# Fitting a helix to an oily groove with a polar rim

How does a small protein hold on to a surface that is greasy in the middle and charged or polar around the edge? The target here, the Cthe-2314-like HEPN domain-containing protein from Flavobacteriales, poses that problem. Its site is built almost entirely from helices. Isoleucine, valine, methionine and aromatic side chains form an oily groove, while lysines, acids, serines, threonines and a glutamine surround it. The groove calls for side chains that avoid water, and the rim calls for partners that can answer its charges and hydrogen bonds.

The target's sequence: MFEKFRLNKARKKVKKAINDNLISSQESIEQMSKILRDFNGYKYHKHDNFLNLCIFSDVVNIDLTIMLERIRLSERNSEKKLYARVLATVIIDYLENINTLIGRDCLKELTENKMSEFASEFKAINKKFSNFRKENEKQLRDIRNNTIAHKSKNALILTDKIENIDVEEIYNFGMQLQEYSTEFTNLSTKIIYYIVDYMKEGRKL

The binder is a 77-residue miniprotein that lays one long helix, helix 4, along the groove, with loops and shorter helices reaching the rim. Its starting sequence: MKKIKIDPEIFLNLSLKEFEKLIEDLKKGKVNKKSKKYKIYKEFKEKYKKRGFNEYIYRAIVLNLLYAAMEYLFIKK

Co-folded model of the target and the binder:
Amino acid sequence: MFEKFRLNKARKKVKKAINDNLISSQESIEQMSKILRDFNGYKYHKHDNFLNLCIFSDVVNIDLTIMLERIRLSERNSEKKLYARVLATVIIDYLENINTLIGRDCLKELTENKMSEFASEFKAINKKFSNFRKENEKQLRDIRNNTIAHKSKNALILTDKIENIDVEEIYNFGMQLQEYSTEFTNLSTKIIYYIVDYMKEGRKL
Amino acid sequence: MKKIKIDPEIFLNLSLKEFEKLIEDLKKGKVNKKSKKYKIYKEFKEKYKKRGFNEYIYRAIVLNLLYAAMEYLFIKK
């Protein structure tokens, strides 16, 4: 009885924190999208890849936050399985794209704009994404490919793949990826301010 | 989207180190009310007073500065 009351109170606090984060991250996407569109209107493209990556990361962070919350709050096993299949898909799609976006597109852009001092921090975060991918991609890709993207035409295989999903494990993968993505959010915000700083002196570029 | 207006003088003279200290002071609630930086703090505090401080509040501050820098470079001519 008292444990149920205490758990419900803690659950409400977590719900508010999640809701506040979702509102603020959605506003971040809207602000960056407007800035990127306005830069394009001025034919100013120096930061296109970096801003694109920041928006992409914020969208994925919202998706992770929602899926993690849905799993945590689900009471039915079928809901947990569905949300875990979707979460696995969000994770593997992000991992398959993020290394190229950071390593090829953004690092080149930073170097060309004389921001190479952030390269080591980018590489460190990119290595965390790469290591996480290497450890987990086979399992995550198997879930996506068999239960979401290319559902097996053999119904017994499909149901076996769904039933065999370890929901707690997929949840923990989502939590870990969210931690790395938060590190990227903090680094990218630091870089955005650096861009502000050199734009104040715009004639030096 | 409500924009937070940034005083041009503060924007032009605010170094990266000073901005990072302002953010740290905002997180701790230690902003001198008589400072020029208090205007920035007050505007962000009012906008986010019902929300807990998180990394996206910091992002919002920096994005408002980026938008101001864009206006300075491409509109002010």

Structures and outcomes alike are computed, not measured: a structure prediction model judges how well each variant's interface holds together. Every variant is compared with the running best, which at first is the starting design.

## The position 50 loop and the start of helix 4

What happens when a loop lysine loses its side chain and a helix 4 asparagine becomes aromatic, in the pair K50G and N64F? The modelled interaction stays about as strong as before, so the running best is unchanged. Lys50 makes a backbone hydrogen bond to the target's Lys16; Gly50 keeps only slight contact with Lys16 and Asp20. At position 64, Asn and Phe alike make only slight contact with the target's Gln31. Elsewhere, the binder's Phe11 loses its hold on Val196 and Lys200, while Leu12 gains a backbone hydrogen bond to Lys200. These small exchanges may roughly cancel.

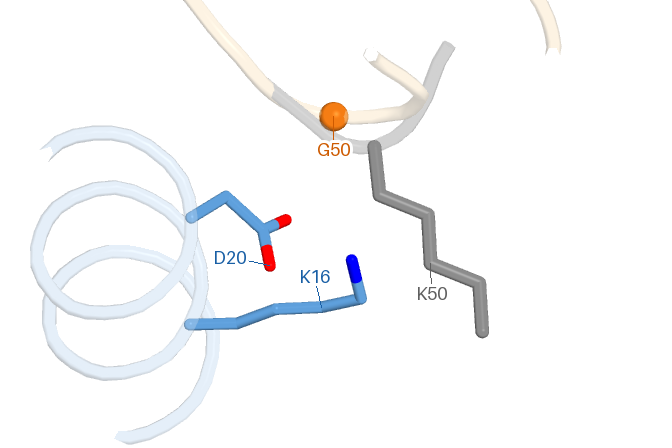
K50G, with the old side chain in gray, the new one in orange, and the target's Lys16 and Asp20 in blue. Throughout, dashed lines are the polar contacts of just the one model drawn; a bond that most other predictions lack is treated as absent in the text.

At the first turn of helix 4, what does reversing a charge do, as in E55R? Expected affinity hardly moves, and the edit is not carried forward. Glu55 rests against the target's Thr182 and Thr185. Arg55 still does, and adds hydrogen bonds to Asn61 and Thr182. Meanwhile the binder's Arg51 loses contact with Ile23, and Met1 gains contact with Glu27. The new bonds may simply be offset by such losses, since neither threonine carries a charge that would favor one sign over the other.

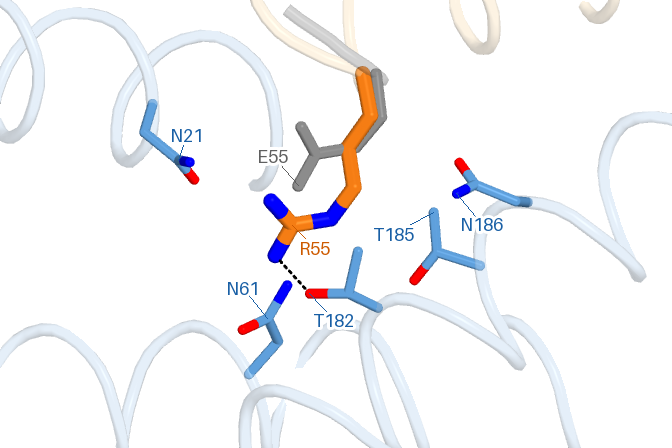
E55R, drawn with the target's Asn21, Asn61, Thr182, Thr185 and Asn186.

## The stretch facing Ser28 and Gln31

One turn apart on helix 4, Ala60 and Asn64 both sit near Gln31. What do A60N and N64H do together? The modelled interface improves, and this variant becomes the running best. Ala60 and Asn64 touch Gln31 only slightly. Asn60's side chain hydrogen-bonds to the backbone of Ser24 and Ser28 and to Gln31, its own backbone also bonds to Gln31, and it rests against Glu27 and Ser28. His64 adds a hydrogen bond and closer contact to Gln31. Polar side chains plausibly suit this polar strip, though the pair does not show which edit matters more.

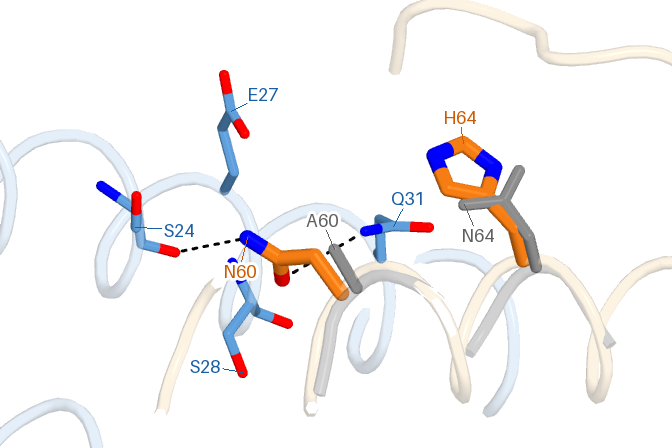
A60N and N64H, drawn with the target's Ser24, Glu27, Ser28 and Gln31.

Now consider three edits at once: F11V in helix 1, and Y58D and L63Q in helix 4. How does the complex respond? It is predicted to be severely destabilized, and the running best stands. In that design Leu63 lies against Ser28, Gln31, Met32, Ile35 and Ile192, Tyr58 covers Thr189, and Phe11 touches Val196 and Lys200. In the variant, the model cannot place any of the three new residues reliably against the target. A polar glutamine is likely a poor match for the oily neighbors of Leu63, but the edits are not separated, so the blame stays shared.

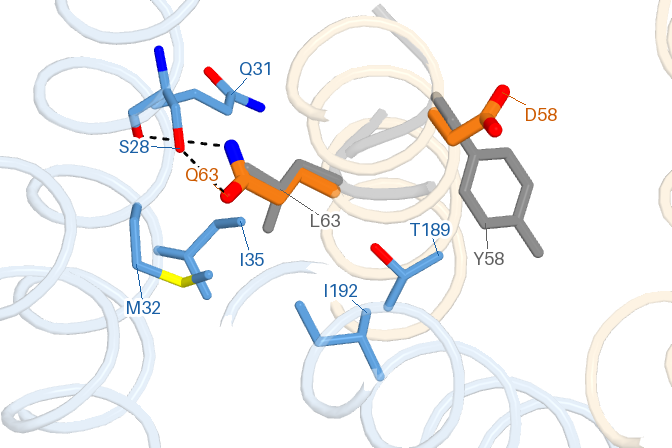
L63Q and Y58D, drawn with the target's Ser28, Gln31, Met32, Ile35, Thr189 and Ile192.

What if a single arginine in the middle of helix 4 becomes proline, as in R59P? The modelled interface deteriorates drastically, and the edit is dropped. Arg59 forms a salt bridge with Asp58, hydrogen bonds to Ser28, Ser188, Thr189 and the backbone of Thr185, and contact with Ile192. Pro59 keeps only a slight touch on Thr189. The damage spreads to the loop, where Lys50 loses its bond to Lys16 and Arg51 its contacts with Asp20 and Ile23. Proline has no charge to offer Asp58 and tends to disrupt helices; either could contribute.

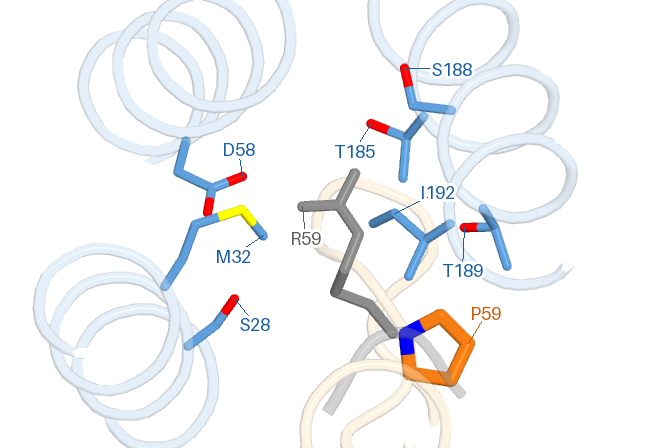
R59P, drawn with the target's Ser28, Met32, Asp58, Thr185, Ser188, Thr189 and Ile192.

Just before helix 4 sits Asn54. What follows from N54Y, combined with H64N, which restores the starting residue at position 64? The modelled interaction becomes far weaker, and the running best stays put. Asn54 makes only slight contact with Asp20, Asn21 and Ser24, while His64 bonds to Gln31. Neither replacement is given a dependable position on the target. Tyrosine's much greater bulk may be hard to fit at position 54, and Asn64 was tolerated in the starting design, but the two edits are never tested apart here.

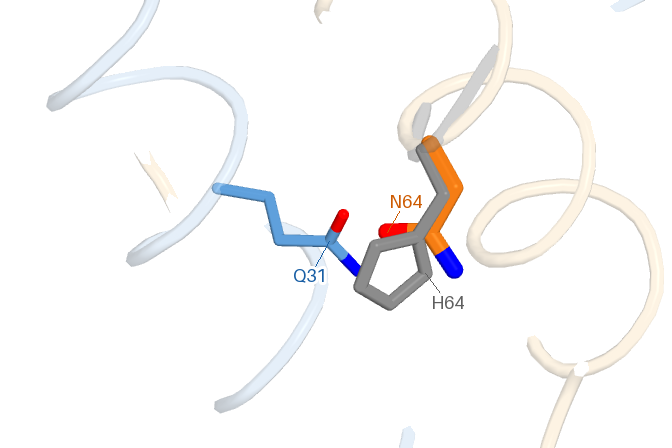
H64N, drawn with the target's Gln31.

## Helix 2 and the face toward Tyr193

Can a residue that does not touch the target matter? E20K swaps a negative charge for a positive one on helix 2. It is expected to enhance affinity, and it is carried forward. Neither Glu20 nor Lys20 has a steady contact with the target, and no contact elsewhere is recorded as changing. The contacts therefore leave the gain unexplained.

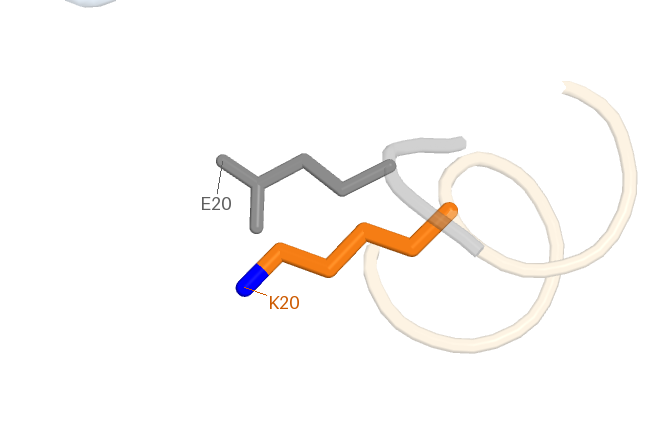
E20K, with no target residue close enough to be drawn.

Back on helix 4, what do Y58F, V62Q and A69I do as a set? The complex is predicted to be strongly destabilized, and none of the three is kept. Val62 nestles against Thr189, Ile192 and Tyr193, Ala69 against Val196 and Met199, and Tyr58 against Thr189. Once all three change, the model has no trustworthy placement for any of them. Glutamine is longer and more polar than valine, and isoleucine is bulkier than alanine, so either might fit badly; the set cannot say which does.

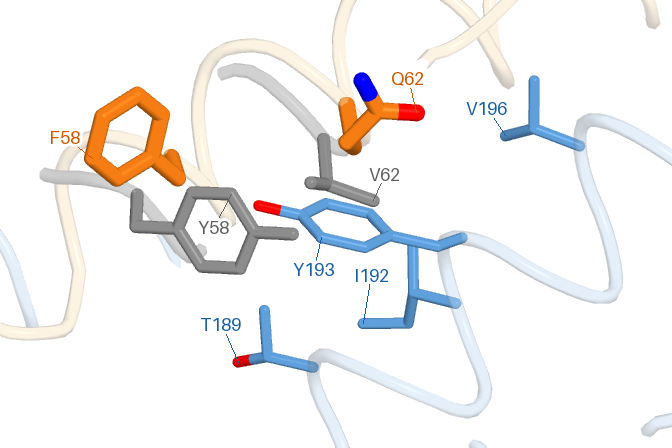
V62Q and Y58F, drawn with the target's Thr189, Ile192, Tyr193 and Val196.

Val62 can also be edited alone. What does V62T do? Predicted binding is about the same, and valine remains in the running best. Thr62 keeps all three of valine's contacts, with Thr189, Ile192 and Tyr193, and the binder's Leu16 gains a backbone hydrogen bond to Tyr193. Threonine is close to valine in size, which probably explains why the fit survives its added polarity.

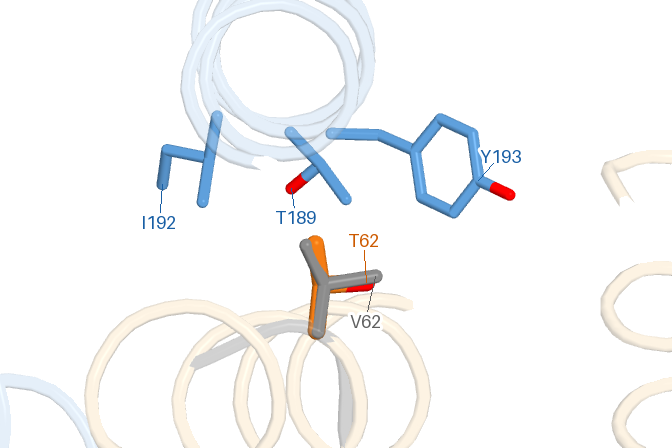
V62T, drawn with the target's Thr189, Ile192 and Tyr193.

## From the Lys16 loop to the far end of helix 4

K50G returns, this time alone and in the newer background. What does it do now? The modelled interface improves, and Gly50 joins the running best. The backbone hydrogen bond to Lys16 survives, as it can without a side chain. Two other bonds disappear, from Leu14's backbone to Lys200 and from Asn60 to Glu27, so the contact list does not account for the gain. Removing a positive charge near the target's Lys16 may help, but that is only a possibility.

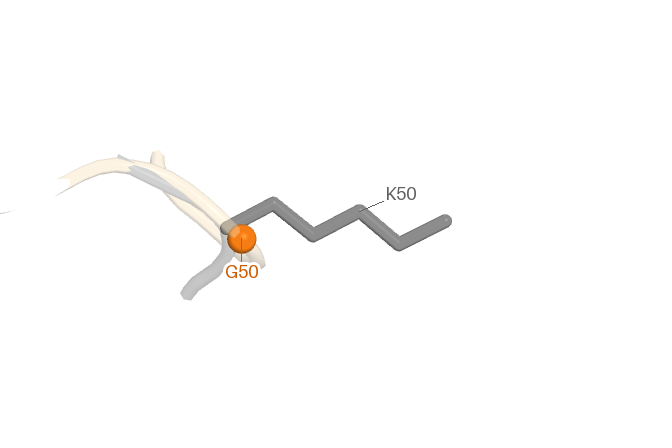
K50G in the newer background, with no target residue close enough to be drawn.

Next come three helix 4 edits: I57Q near its start, L66I in the groove and F74R near its end. Where does that leave the complex? Its modelled interaction weakens greatly, and the running best is retained. Gln57 gains a hydrogen bond to Ser24, where Ile57 had only a light touch. Ile66 keeps Ile35 and Ile192 and gains Phe39, but loses Val196. Phe74 had covered Phe39, Tyr42 and Tyr44, whereas Arg74 only grazes Tyr42. Losing an aromatic surface among aromatic neighbors is a likely cost, though the edits were made together.

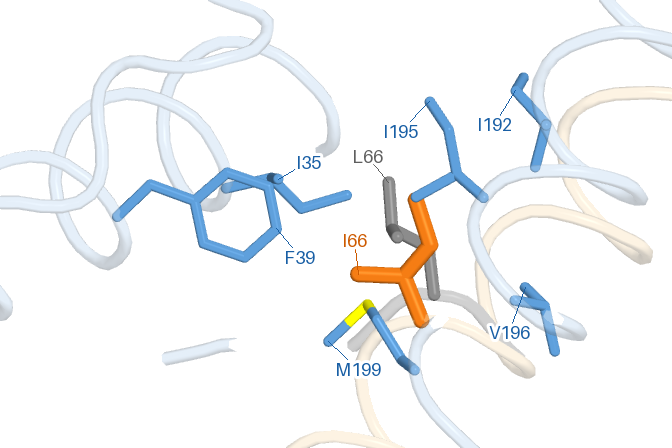
L66I, drawn with the target's Ile35, Phe39, Ile192, Ile195, Val196 and Met199.

What if two acids come in together, G50E in the loop and Y58E on helix 4? The variant is expected to reduce affinity, plainly though not drastically, and it goes no further. Yet Glu50 keeps the backbone bond to Lys16, and Glu58 keeps Thr189 while adding contact and a hydrogen bond to Tyr193. Phe11 also regains contact with Val196 and Lys200, while Leu65 loses Tyr193. The contacts do not explain the decline, a reminder that more contacts need not mean a better predicted interface.

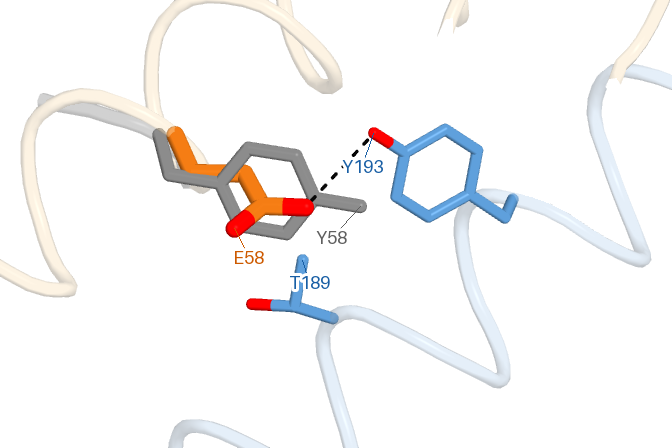
Y58E, drawn with the target's Thr189 and Tyr193.

## The Tyr193 edge and the oily groove

What comes of trimming three greasy side chains at once, with F11L in helix 1, L16V in helix 2 and V31A in a loop? The complex is predicted to be more stable, and all three edits are carried forward. In the running best, Phe11 and Val31 have no steady contact with the target, and neither do their replacements. Leu16 rests on Tyr193, while the smaller Val16 only brushes it. With a contact reduced and none gained, the interface does not reveal the source of the improvement, and the three edits share the credit.

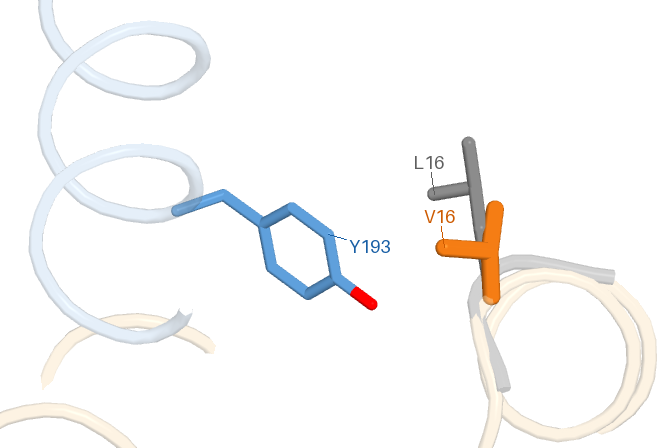
L16V, drawn with the target's Tyr193.

Asn60 and His64 now change again, to N60L and H64D. What becomes of the polar strip? Predicted affinity is roughly level, so Asn60 and His64 remain. Leu60 loses every hydrogen bond that Asn60 made but still rests against Ser24, Glu27 and Ser28. Asp64 has only a faint contact with Gln31. Leucine's larger nonpolar surface may compensate for the missing bonds, which suggests that this strip accepts more than one solution.

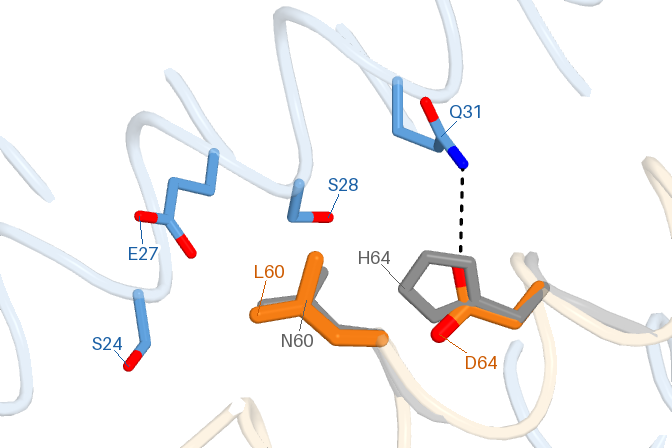
N60L and H64D, drawn with the target's Ser24, Glu27, Ser28 and Gln31.

In the groove itself, what does L66S do on its own? The modelled interface deteriorates severely, and Leu66 stays. Leu66 fills space against Ile35, Phe39, Ile192 and Val196. Ser66 loses Phe39 and touches the other three only lightly, while contacts to Ser28 from the binder's Tyr56 and Leu63 also vanish. Serine is probably too small and too polar for these oily neighbors.

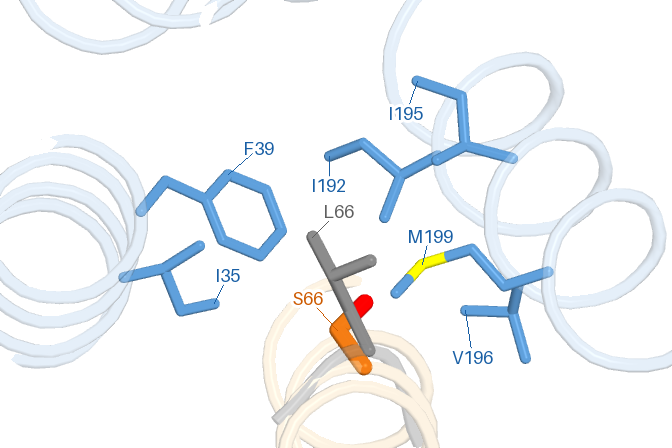
L66S, drawn with the target's Ile35, Phe39, Ile192, Ile195, Val196 and Met199.

Farther along helix 4, what does M70L do, paired with N13E on helix 1? The modelled interaction is essentially unchanged, and neither edit is adopted. Met70 lies against Asp38 and Phe39; Leu70 keeps both and adds Ile35 and Tyr42, while Leu66 loses Phe39. Position 13 has no steady target contact before or after. Both side chains at position 70 are large and nonpolar, which may be why they seem interchangeable.

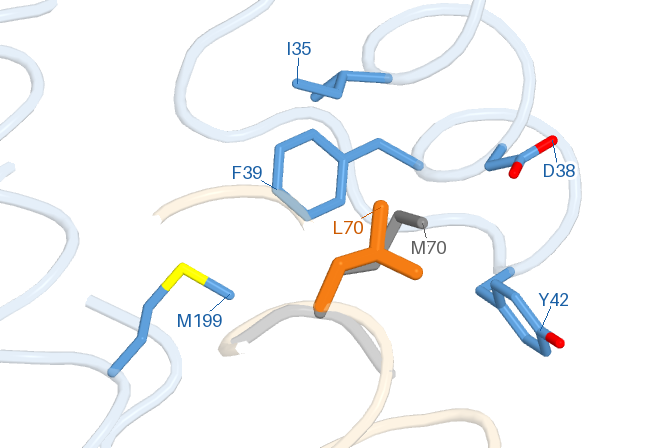
M70L, drawn with the target's Ile35, Asp38, Phe39, Tyr42 and Met199.

The overall best is therefore the variant that brought in F11L, L16V and V31A, on top of A60N, N64H, E20K and K50G. Its predicted interface is confident, and it is expected to bind far better than the starting design.

The final binder: MKKIKIDPEILLNLSVKEFKKLIEDLKKGKANKKSKKYKIYKEFKEKYKGRGFNEYIYRNIVLHLLYAAMEYLFIKK

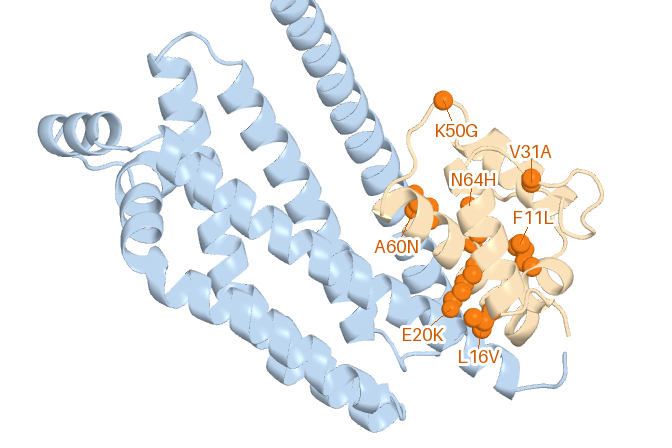
The whole final complex, with the target in pale blue, the binder in pale orange, and the side chains that differ from the start as orange spheres.

## What this target wants from a binder

The predictions favor a long helix with a nonpolar face in the groove. Leu66 is the clearest case: serine alone is very costly there. Val62 can become threonine with little change, so size seems to matter at that position. Leu63 and Phe74 make broad contacts, and the variants that replaced them with polar or charged residues fared far worse, though always alongside other edits. Position 70 seems to accept either methionine or leucine.

Around the rim, the predictions favor Arg59, which reaches Asp58 and several polar neighbors; proline there is strongly disfavored. Arg51, with its salt bridge to Glu27, and Tyr56, with its bonds to Asp58, Asn61 and Thr185, look important in the final model, but neither was edited. Near Gln31, Asn60 and His64 work well as a pair, yet leucine and aspartate together score about as well. Glycine at position 50 is favored over lysine in the later background, while glutamate was tried only alongside Y58E.

What to avoid, then, is proline within helix 4 and small polar side chains deep in the groove. Bulk at position 54 and an acid at position 58 are also suspect, though neither was tested alone. Finally, E20K is a caution against judging by contacts only: a residue with no steady hold on the target can still shift the prediction.